Interviewer: The target is an anti-sigma factor antagonist from Acidimicrobiales, possibly one domain of it, and the binder is a nanobody; both are numbered sequentially along the chains shown.
Target sequence: MSDELSRPALLDVTVDRGATSTTILLAGDLDPATAPTLAAAIDEVVADPTVDALVLDLAGLAFVDSSGLRAFVTAREALADRGTGLVLRNPSPNTRRLLDITGLGEIIAVE
Starting nanobody: DVQLQASGGGSVQAGGSLRLSCVASQNIGRLWQMGWYRQVPGSQRERVALIHGDKIKYAGSVEGRFTISRDNAKNSIYLQMNNLKPEDSAVYYCRAIGRRLYWGQGTQVTVSS
The structures and effects discussed here are computed, not measured: likely, but unverified, predictions from a structural model. What happens with the first variant, p.Leu101Arg?

Designer: Predicted binding is strongly reduced. Leu101 sits in CDR3, where its side chain rests against the target's Val87 and its backbone hydrogen-bonds to Glu111. With Arg101, the model no longer places the nanobody confidently. A likely reason is that a charged side chain is a poor replacement for a greasy one against valine.

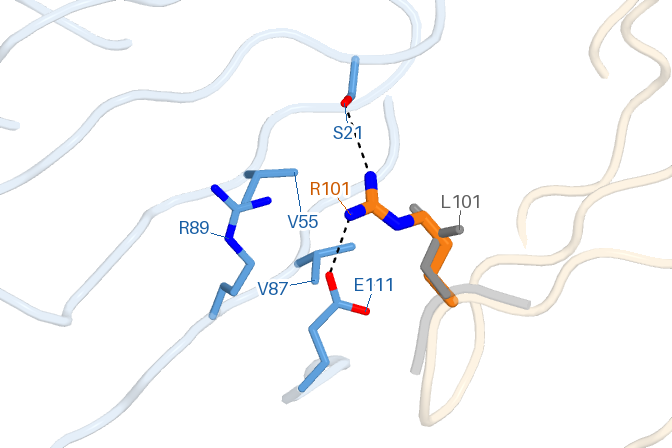
Close-up of p.Leu101Arg near the target's Val87, Arg89 and Glu111, with the old side chain gray, the new one orange and the target's residues blue. Dashes in these pictures mark polar contacts in a single prediction; the text counts only contacts that most of the models share.

Interviewer: Next is a double variant in CDR3, p.Ile97Tyr with p.Arg99Asn. How does it compare with the starting design?

Designer: It does much worse, with predicted binding strongly reduced. In the incumbent, still the starting design, Ile97 lies against the target's Gly85 and Val87. Arg99 forms a salt bridge with Glu106 and pairs backbone to backbone with Val110. The variant has no reliable predicted placement. Asn99 cannot supply the lost positive charge, which may contribute, but the two substitutions aren't separated.

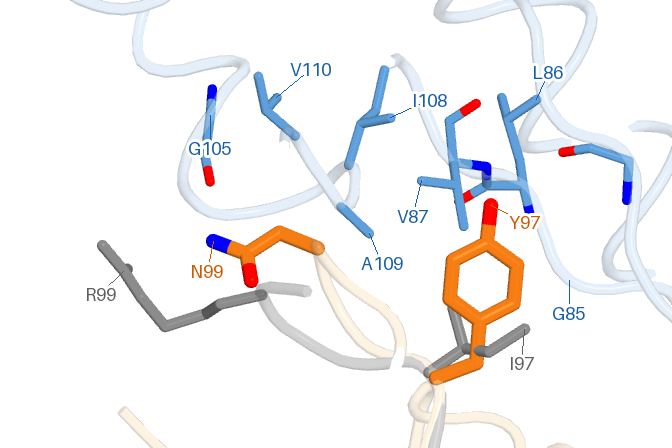
Close-up of p.Ile97Tyr and p.Arg99Asn, laid onto the earlier design's pose, with the target's Gly85, Val87, Glyc105 and Val110 among the residues drawn.

Interviewer: Now p.Leu50Phe in CDR2, together with p.Arg99His in CDR3?

Designer: Predicted binding is again strongly reduced, so the starting design remains the incumbent. Leu50 touches the target's Asp52, while Arg99 has the salt bridge to Glu106 and the backbone pairing with Val110. Neither set of contacts can be read with confidence in the variant. Phenylalanine brings extra bulk beside an acidic residue, a plausible problem, though His99 could equally be responsible.

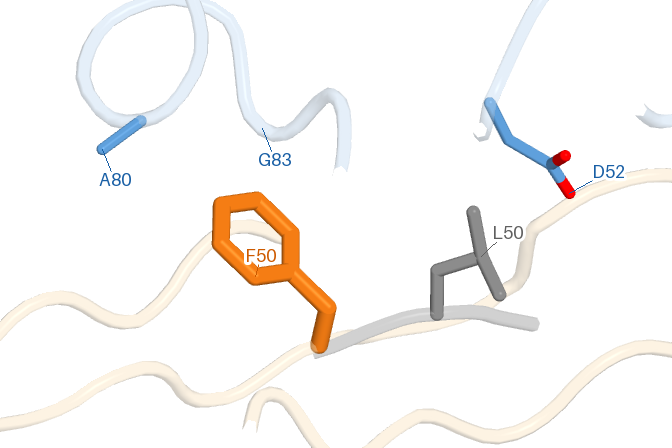
Close-up of p.Leu50Phe near the target's Asp52, Ala80 and Gly83.

Interviewer: What about p.Leu50Lys alone?

Designer: Here too, predicted binding is strongly reduced. Lysine replaces a greasy side chain next to the target's Asp52, and one might expect the opposite charges to attract. Instead, the model loses its confident placement. The contacts don't explain why, but charge complementarity on paper is evidently not enough at this position.

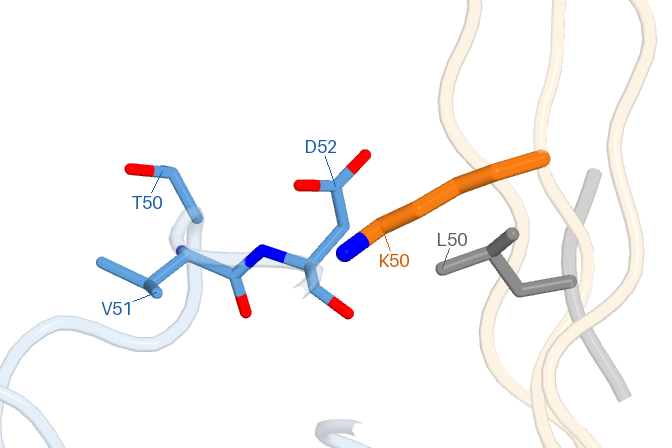
Close-up of p.Leu50Lys near the target's Thr50, Val51 and Asp52.

Interviewer: The following variant pairs p.Lys57Leu in CDR2 with p.Arg100Gly in CDR3. What is the effect?

Designer: A large loss: predicted binding is strongly reduced. In the incumbent, Lys57 reaches the target's Arg82 backbone with a side-chain hydrogen bond and lies against Gly83. Arg100 rests on Glu111. The variant gives no dependable pose. Leucine cannot make Lys57's hydrogen bond, and glycine has no side chain to meet Glu111; either loss might matter.

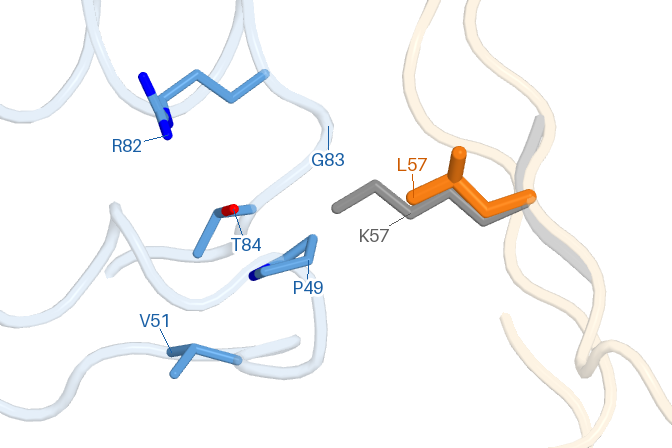
Close-up of p.Lys57Leu, laid onto the earlier design's pose, near the target's Pro49, Val51, Arg82, Gly83 and Thr84.

Interviewer: And p.Lys57Ser combined with p.Leu101Ser?

Designer: Predicted binding is strongly reduced. Lys57 again gives up its reach to the target's Arg82 and Gly83, while Leu101 gives up its greasy contact with Val87. No trustworthy arrangement emerges. Both serines are shorter than the residues they replace, which probably leaves contacts unfilled, but the shares of the damage can't be divided.

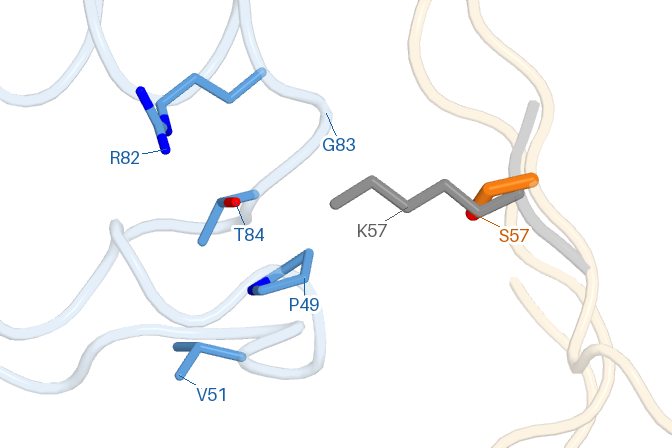
Close-up of p.Lys57Ser, laid onto the earlier design's pose, near the target's Pro49, Val51, Arg82, Gly83 and Thr84.

Interviewer: Still against the starting design, what do p.Leu50Ser and p.Arg99Phe do together?

Designer: Predicted binding is improved, and this variant becomes the incumbent. Ser50 only grazes the target's Asp52, where Leu50 had a fuller contact. Phe99 gives up the salt bridge with Glu106 but keeps the backbone pairing with Val110. Elsewhere, the framework's Arg47 gains contact with Thr50 and a side-chain hydrogen bond to its backbone, and Lys57 gains one to the backbone of Val51. The smaller Ser50 may leave more room for these neighbors, though the pair shares the credit.

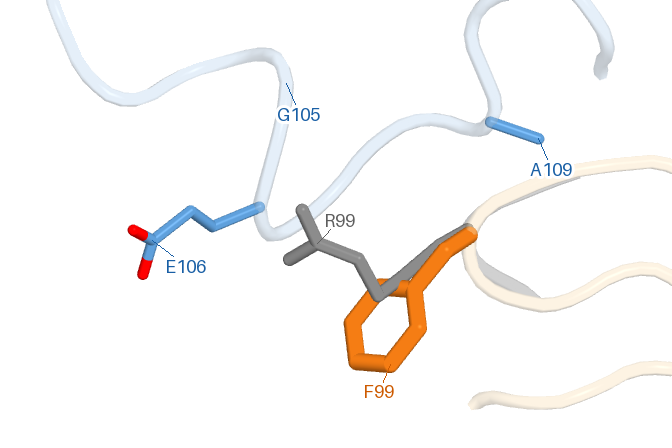
Close-up of p.Arg99Phe near the target's Gly105, Glu106 and Ala109.

Interviewer: With Ser50 and Phe99 carried forward, what does p.Gly98Arg do in CDR3?

Designer: Predicted binding is improved again, and Arg98 joins the incumbent. Gly98 makes only slight contact with the target's Ala109. Arg98 pairs with Ala109 through its backbone, and its side chain hydrogen-bonds to the backbone of Glu106. Glycine has no side chain to offer, so the added polar reach is the likely source of the gain.

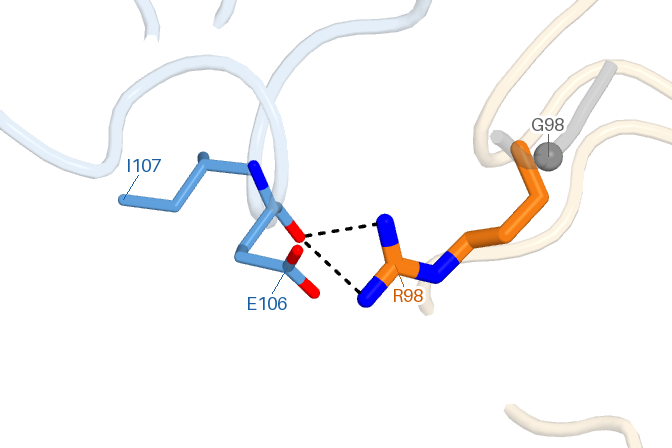
Close-up of p.Gly98Arg near the target's Glu106 and Ile107.

Interviewer: On that background, how does p.Ile97Met with p.Phe99Gln fare?

Designer: Predicted binding is strongly reduced, so the incumbent stays. Ile97 touches the target's Gly85 and Val87, and Phe99 pairs with Val110 through its backbone. The variant leaves the model without a confident interface. Methionine is still hydrophobic, whereas glutamine swaps an aromatic ring for a polar chain; that may be the harsher change, but the pair doesn't isolate it.

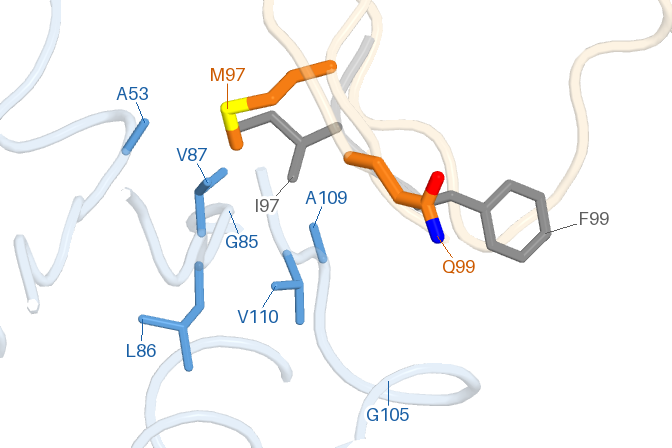
Close-up of p.Ile97Met and p.Phe99Gln, with the target's Ala53, Gly85, Val87 and Val110 among the residues drawn.

Interviewer: Returning to position 101, what about p.Leu101Ile?

Designer: Predicted binding is unchanged, and the incumbent is kept. Ile101 holds the contact with the target's Val87 and the backbone hydrogen bond to Glu111, and its side chain also touches Glu111. Leucine and isoleucine are similar in size and greasiness, which probably explains why they are interchangeable here.

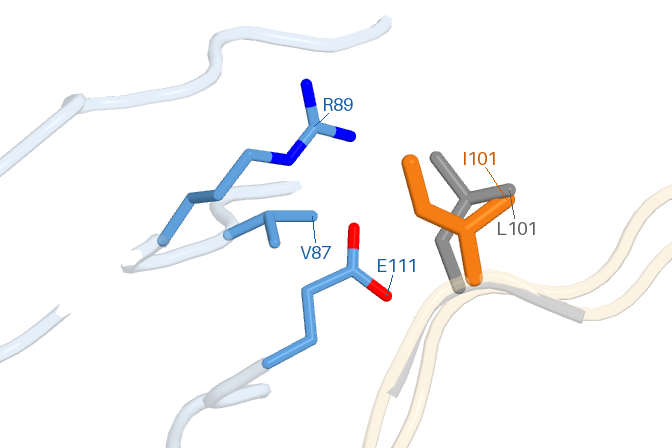
Close-up of p.Leu101Ile near the target's Val87, Arg89 and Glu111.

Interviewer: Now p.Leu31Phe in CDR1 with p.Phe99Arg, which puts the starting residue back at position 99?

Designer: This pair is far weaker in the model: predicted binding is strongly reduced. Leu31 makes only marginal contact with the target's Arg76, and Phe99 contributes its backbone pairing with Val110. The variant yields no confident placement. Arg99 was tolerated in the starting design, so its failure here can't be called a general rule, and Phe31 may be at fault.

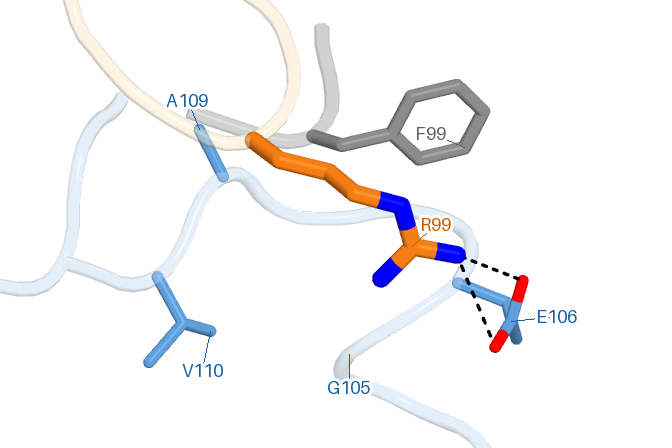
Close-up of p.Phe99Arg near the target's Gly105, Glu106, Ala109 and Val110.

Interviewer: Next, p.Lys55Leu in CDR2, on its own?

Designer: Predicted binding is strongly reduced, even though the model still shows an interface. Leu55 touches the same target residues as Lys55: Asp81, Arg82 and Gly83. Elsewhere, Lys57 loses a hydrogen bond to the backbone of Pro49, and Arg100 loses its contact with Glu111. The likely local cost is lysine's positive charge beside Asp81, which leucine cannot replace.

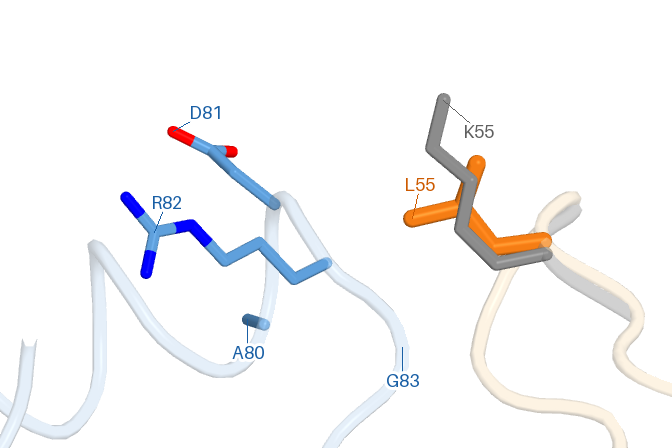
Close-up of p.Lys55Leu near the target's Ala80, Asp81, Arg82 and Gly83.

Interviewer: What follows from p.His52Thr in CDR2 with p.Arg95Tyr in CDR3?

Designer: A large drop, with predicted binding strongly reduced. His52 rests on the target's Ala80 and Gly83. Arg95 bonds to the backbone of Thr20 and forms a salt bridge with Asp52. No confident pose survives the double change. Tyrosine lacks the positive charge needed for that salt bridge, a reasonable suspect, although Thr52 is also smaller than histidine.

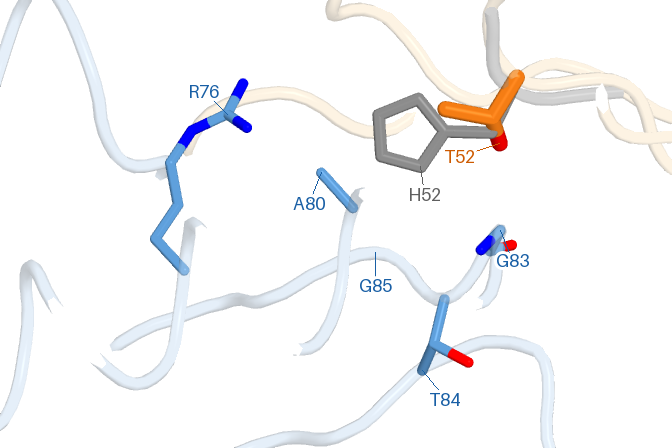
Close-up of p.His52Thr, laid onto the earlier design's pose, near the target's Arg76, Ala80, Gly83, Thr84 and Gly85.

Interviewer: And p.Leu101Ala?

Designer: Predicted binding is strongly reduced. Leu101's contact with the target's Val87 and its backbone bond to Glu111 can no longer be placed with confidence. Alanine is hydrophobic but much smaller, so it probably fills too little of the space beside Val87. Greasiness alone does not satisfy this position.

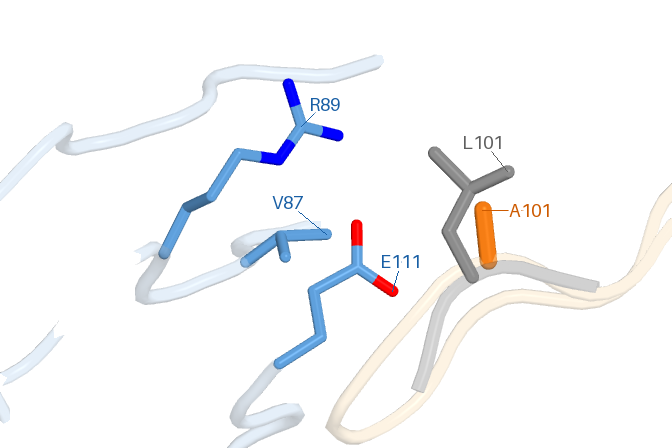
Close-up of p.Leu101Ala, laid onto the earlier design's pose, near the target's Val87, Arg89 and Glu111.

Interviewer: Then p.Gln33Ile in CDR1, again with p.Arg95Tyr?

Designer: Predicted binding is strongly reduced once more. Gln33 hydrogen-bonds to the backbone of the target's Asp52 and touches Gly85, while Arg95 engages Thr20 and Asp52. The model finds no settled arrangement for the variant. Isoleucine's side chain cannot hydrogen-bond, and Tyr95 loses the positive charge, so both changes plausibly hurt.

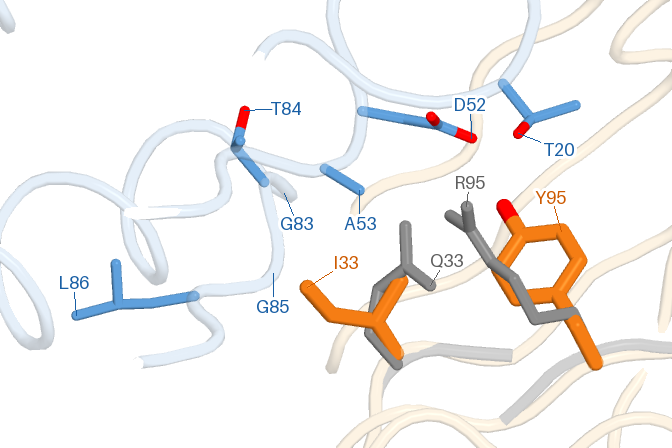
Close-up of p.Gln33Ile and p.Arg95Tyr, laid onto the earlier design's pose, with the target's Thr20, Asp52, Gly83 and Gly85 among the residues drawn.

Interviewer: What about p.Arg98His with p.Arg100Asn, both in CDR3?

Designer: Predicted binding is strongly reduced. His98 keeps the backbone pairing with the target's Ala109 but loses the side-chain bond to the Glu106 backbone. Asn100 just skims Ala109, Val110 and Glu111. Phe99 gains contact with Glu106, yet Arg47, Lys57 and Leu101 each lose a hydrogen bond. Both new side chains are shorter than arginine, which may explain the weaker local reach.

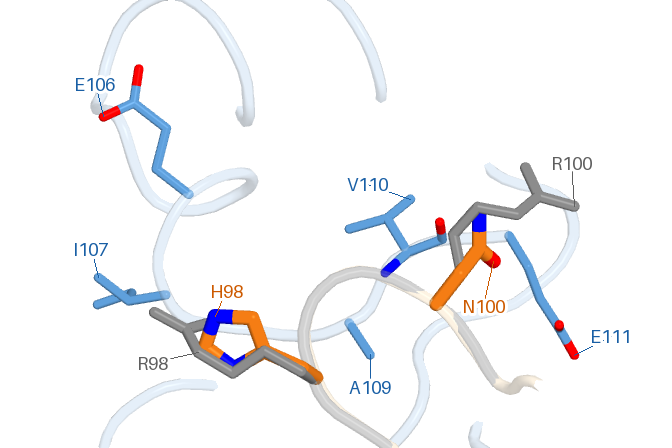
Close-up of p.Arg98His and p.Arg100Asn near the target's Glu106, Ile107, Ala109, Val110 and Glu111.

Interviewer: Does p.Arg98Tyr, as a single substitution, behave differently?

Designer: Predicted binding is reduced, plainly but less drastically. Tyr98 preserves the backbone pairing with the target's Ala109, but not the side-chain bond to Glu106's backbone. Arg100 and Leu101 also lose their contacts with Glu111. The aromatic ring is evidently no substitute for arginine's long, charged side chain here.

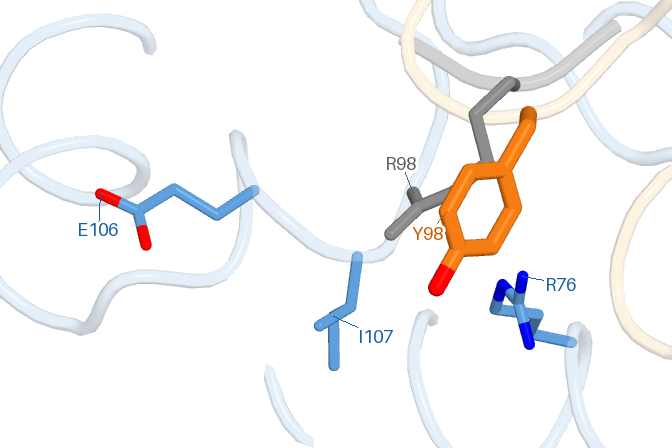
Close-up of p.Arg98Tyr near the target's Arg76, Glu106 and Ile107.

Interviewer: Back in CDR2, what does p.His52Met do to the incumbent?

Designer: Predicted binding is greatly improved, and Met52 is carried forward. It touches the same target residues as His52, Ala80 and Gly83. Elsewhere, Leu31's backbone gains a hydrogen bond to Arg76, and Arg47 forms a salt bridge with Asp52. Methionine's flexible, greasy side chain probably suits Ala80 better than histidine's polar ring, though the contacts don't fully account for so large a gain.

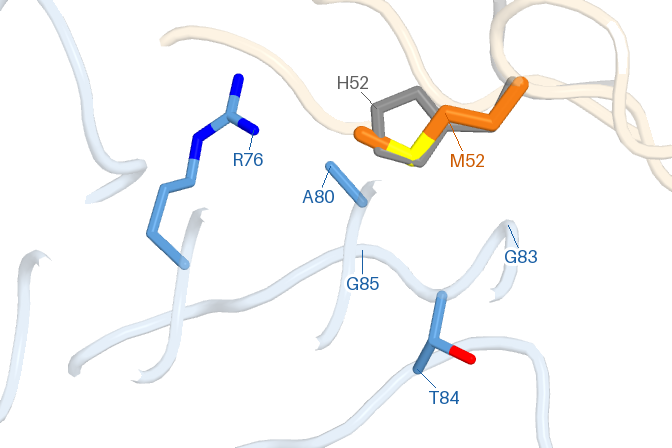
Close-up of p.His52Met near the target's Arg76, Ala80, Gly83, Thr84 and Gly85.

Interviewer: With Met52 in place, how does p.Leu31Phe with p.Arg100Leu compare?

Designer: Predicted binding is strongly reduced, and the incumbent stands. Phe31 gains side-chain contact with the target's Arg76, Glu77 and Ala80, but the backbone bond to Arg76 disappears. Leu100 still touches Glu111, now without a positive charge to complement it. That lost charge is a likely contributor, but Phe31 can't be cleared.

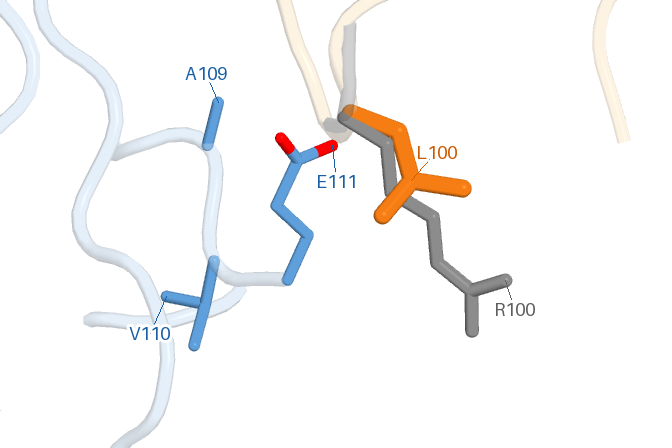
Close-up of p.Arg100Leu near the target's Ala109, Val110 and Glu111.

Interviewer: Which design finishes as the overall best?

Designer: The one completed by p.His52Met. Relative to the start, it carries p.Leu50Ser, p.His52Met, p.Gly98Arg and p.Arg99Phe, and its predicted binding is far better.
Final nanobody: DVQLQASGGGSVQAGGSLRLSCVASQNIGRLWQMGWYRQVPGSQRERVASIMGDKIKYAGSVEGRFTISRDNAKNSIYLQMNNLKPEDSAVYYCRAIRFRLYWGQGTQVTVSS

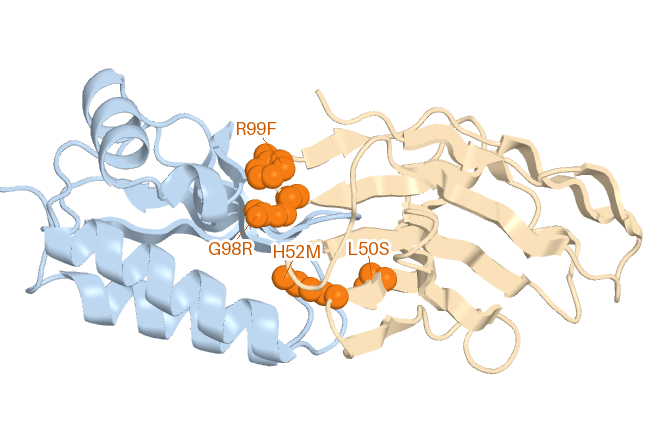
The whole final complex, with the target pale blue, the nanobody pale orange and the side chains that differ from the start shown as orange spheres.

Interviewer: So what does this target want from a binder?

Designer: The predictions favor a CDR3 that lines up along the target's 106–111 stretch. Position 101 needs a mid-sized greasy side chain against Val87: leucine and isoleucine are equivalent, while alanine is too small and arginine unsuitable. Position 98 favors arginine, which reaches Glu106's backbone; glycine and tyrosine both do worse.

In CDR2, methionine is favored at 52, against Ala80 and Gly83. Lysine is favored at 55, near Asp81, where leucine keeps the contacts but loses the predicted strength. Ser50 and Phe99 arrive together, so their separate value is unknown, though lysine at 50 fails by itself.

Other lessons are more tentative because the substitutions came in pairs. They favor keeping Leu31, the polar Gln33 and Lys57, the positive Arg95 near Asp52, the greasy Ile97, and Arg100 beside Glu111. Framework residues Tyr37, Arg47 and Trp103 also contact Thr20 or Asp52, but were never varied.

What to avoid, then, is charge or undersized side chains against Val87, and loss of positive charge near the acidic residues. Adding charge is no cure-all, as Lys50 shows, and preserved contacts don't guarantee preserved binding, as Leu55 shows.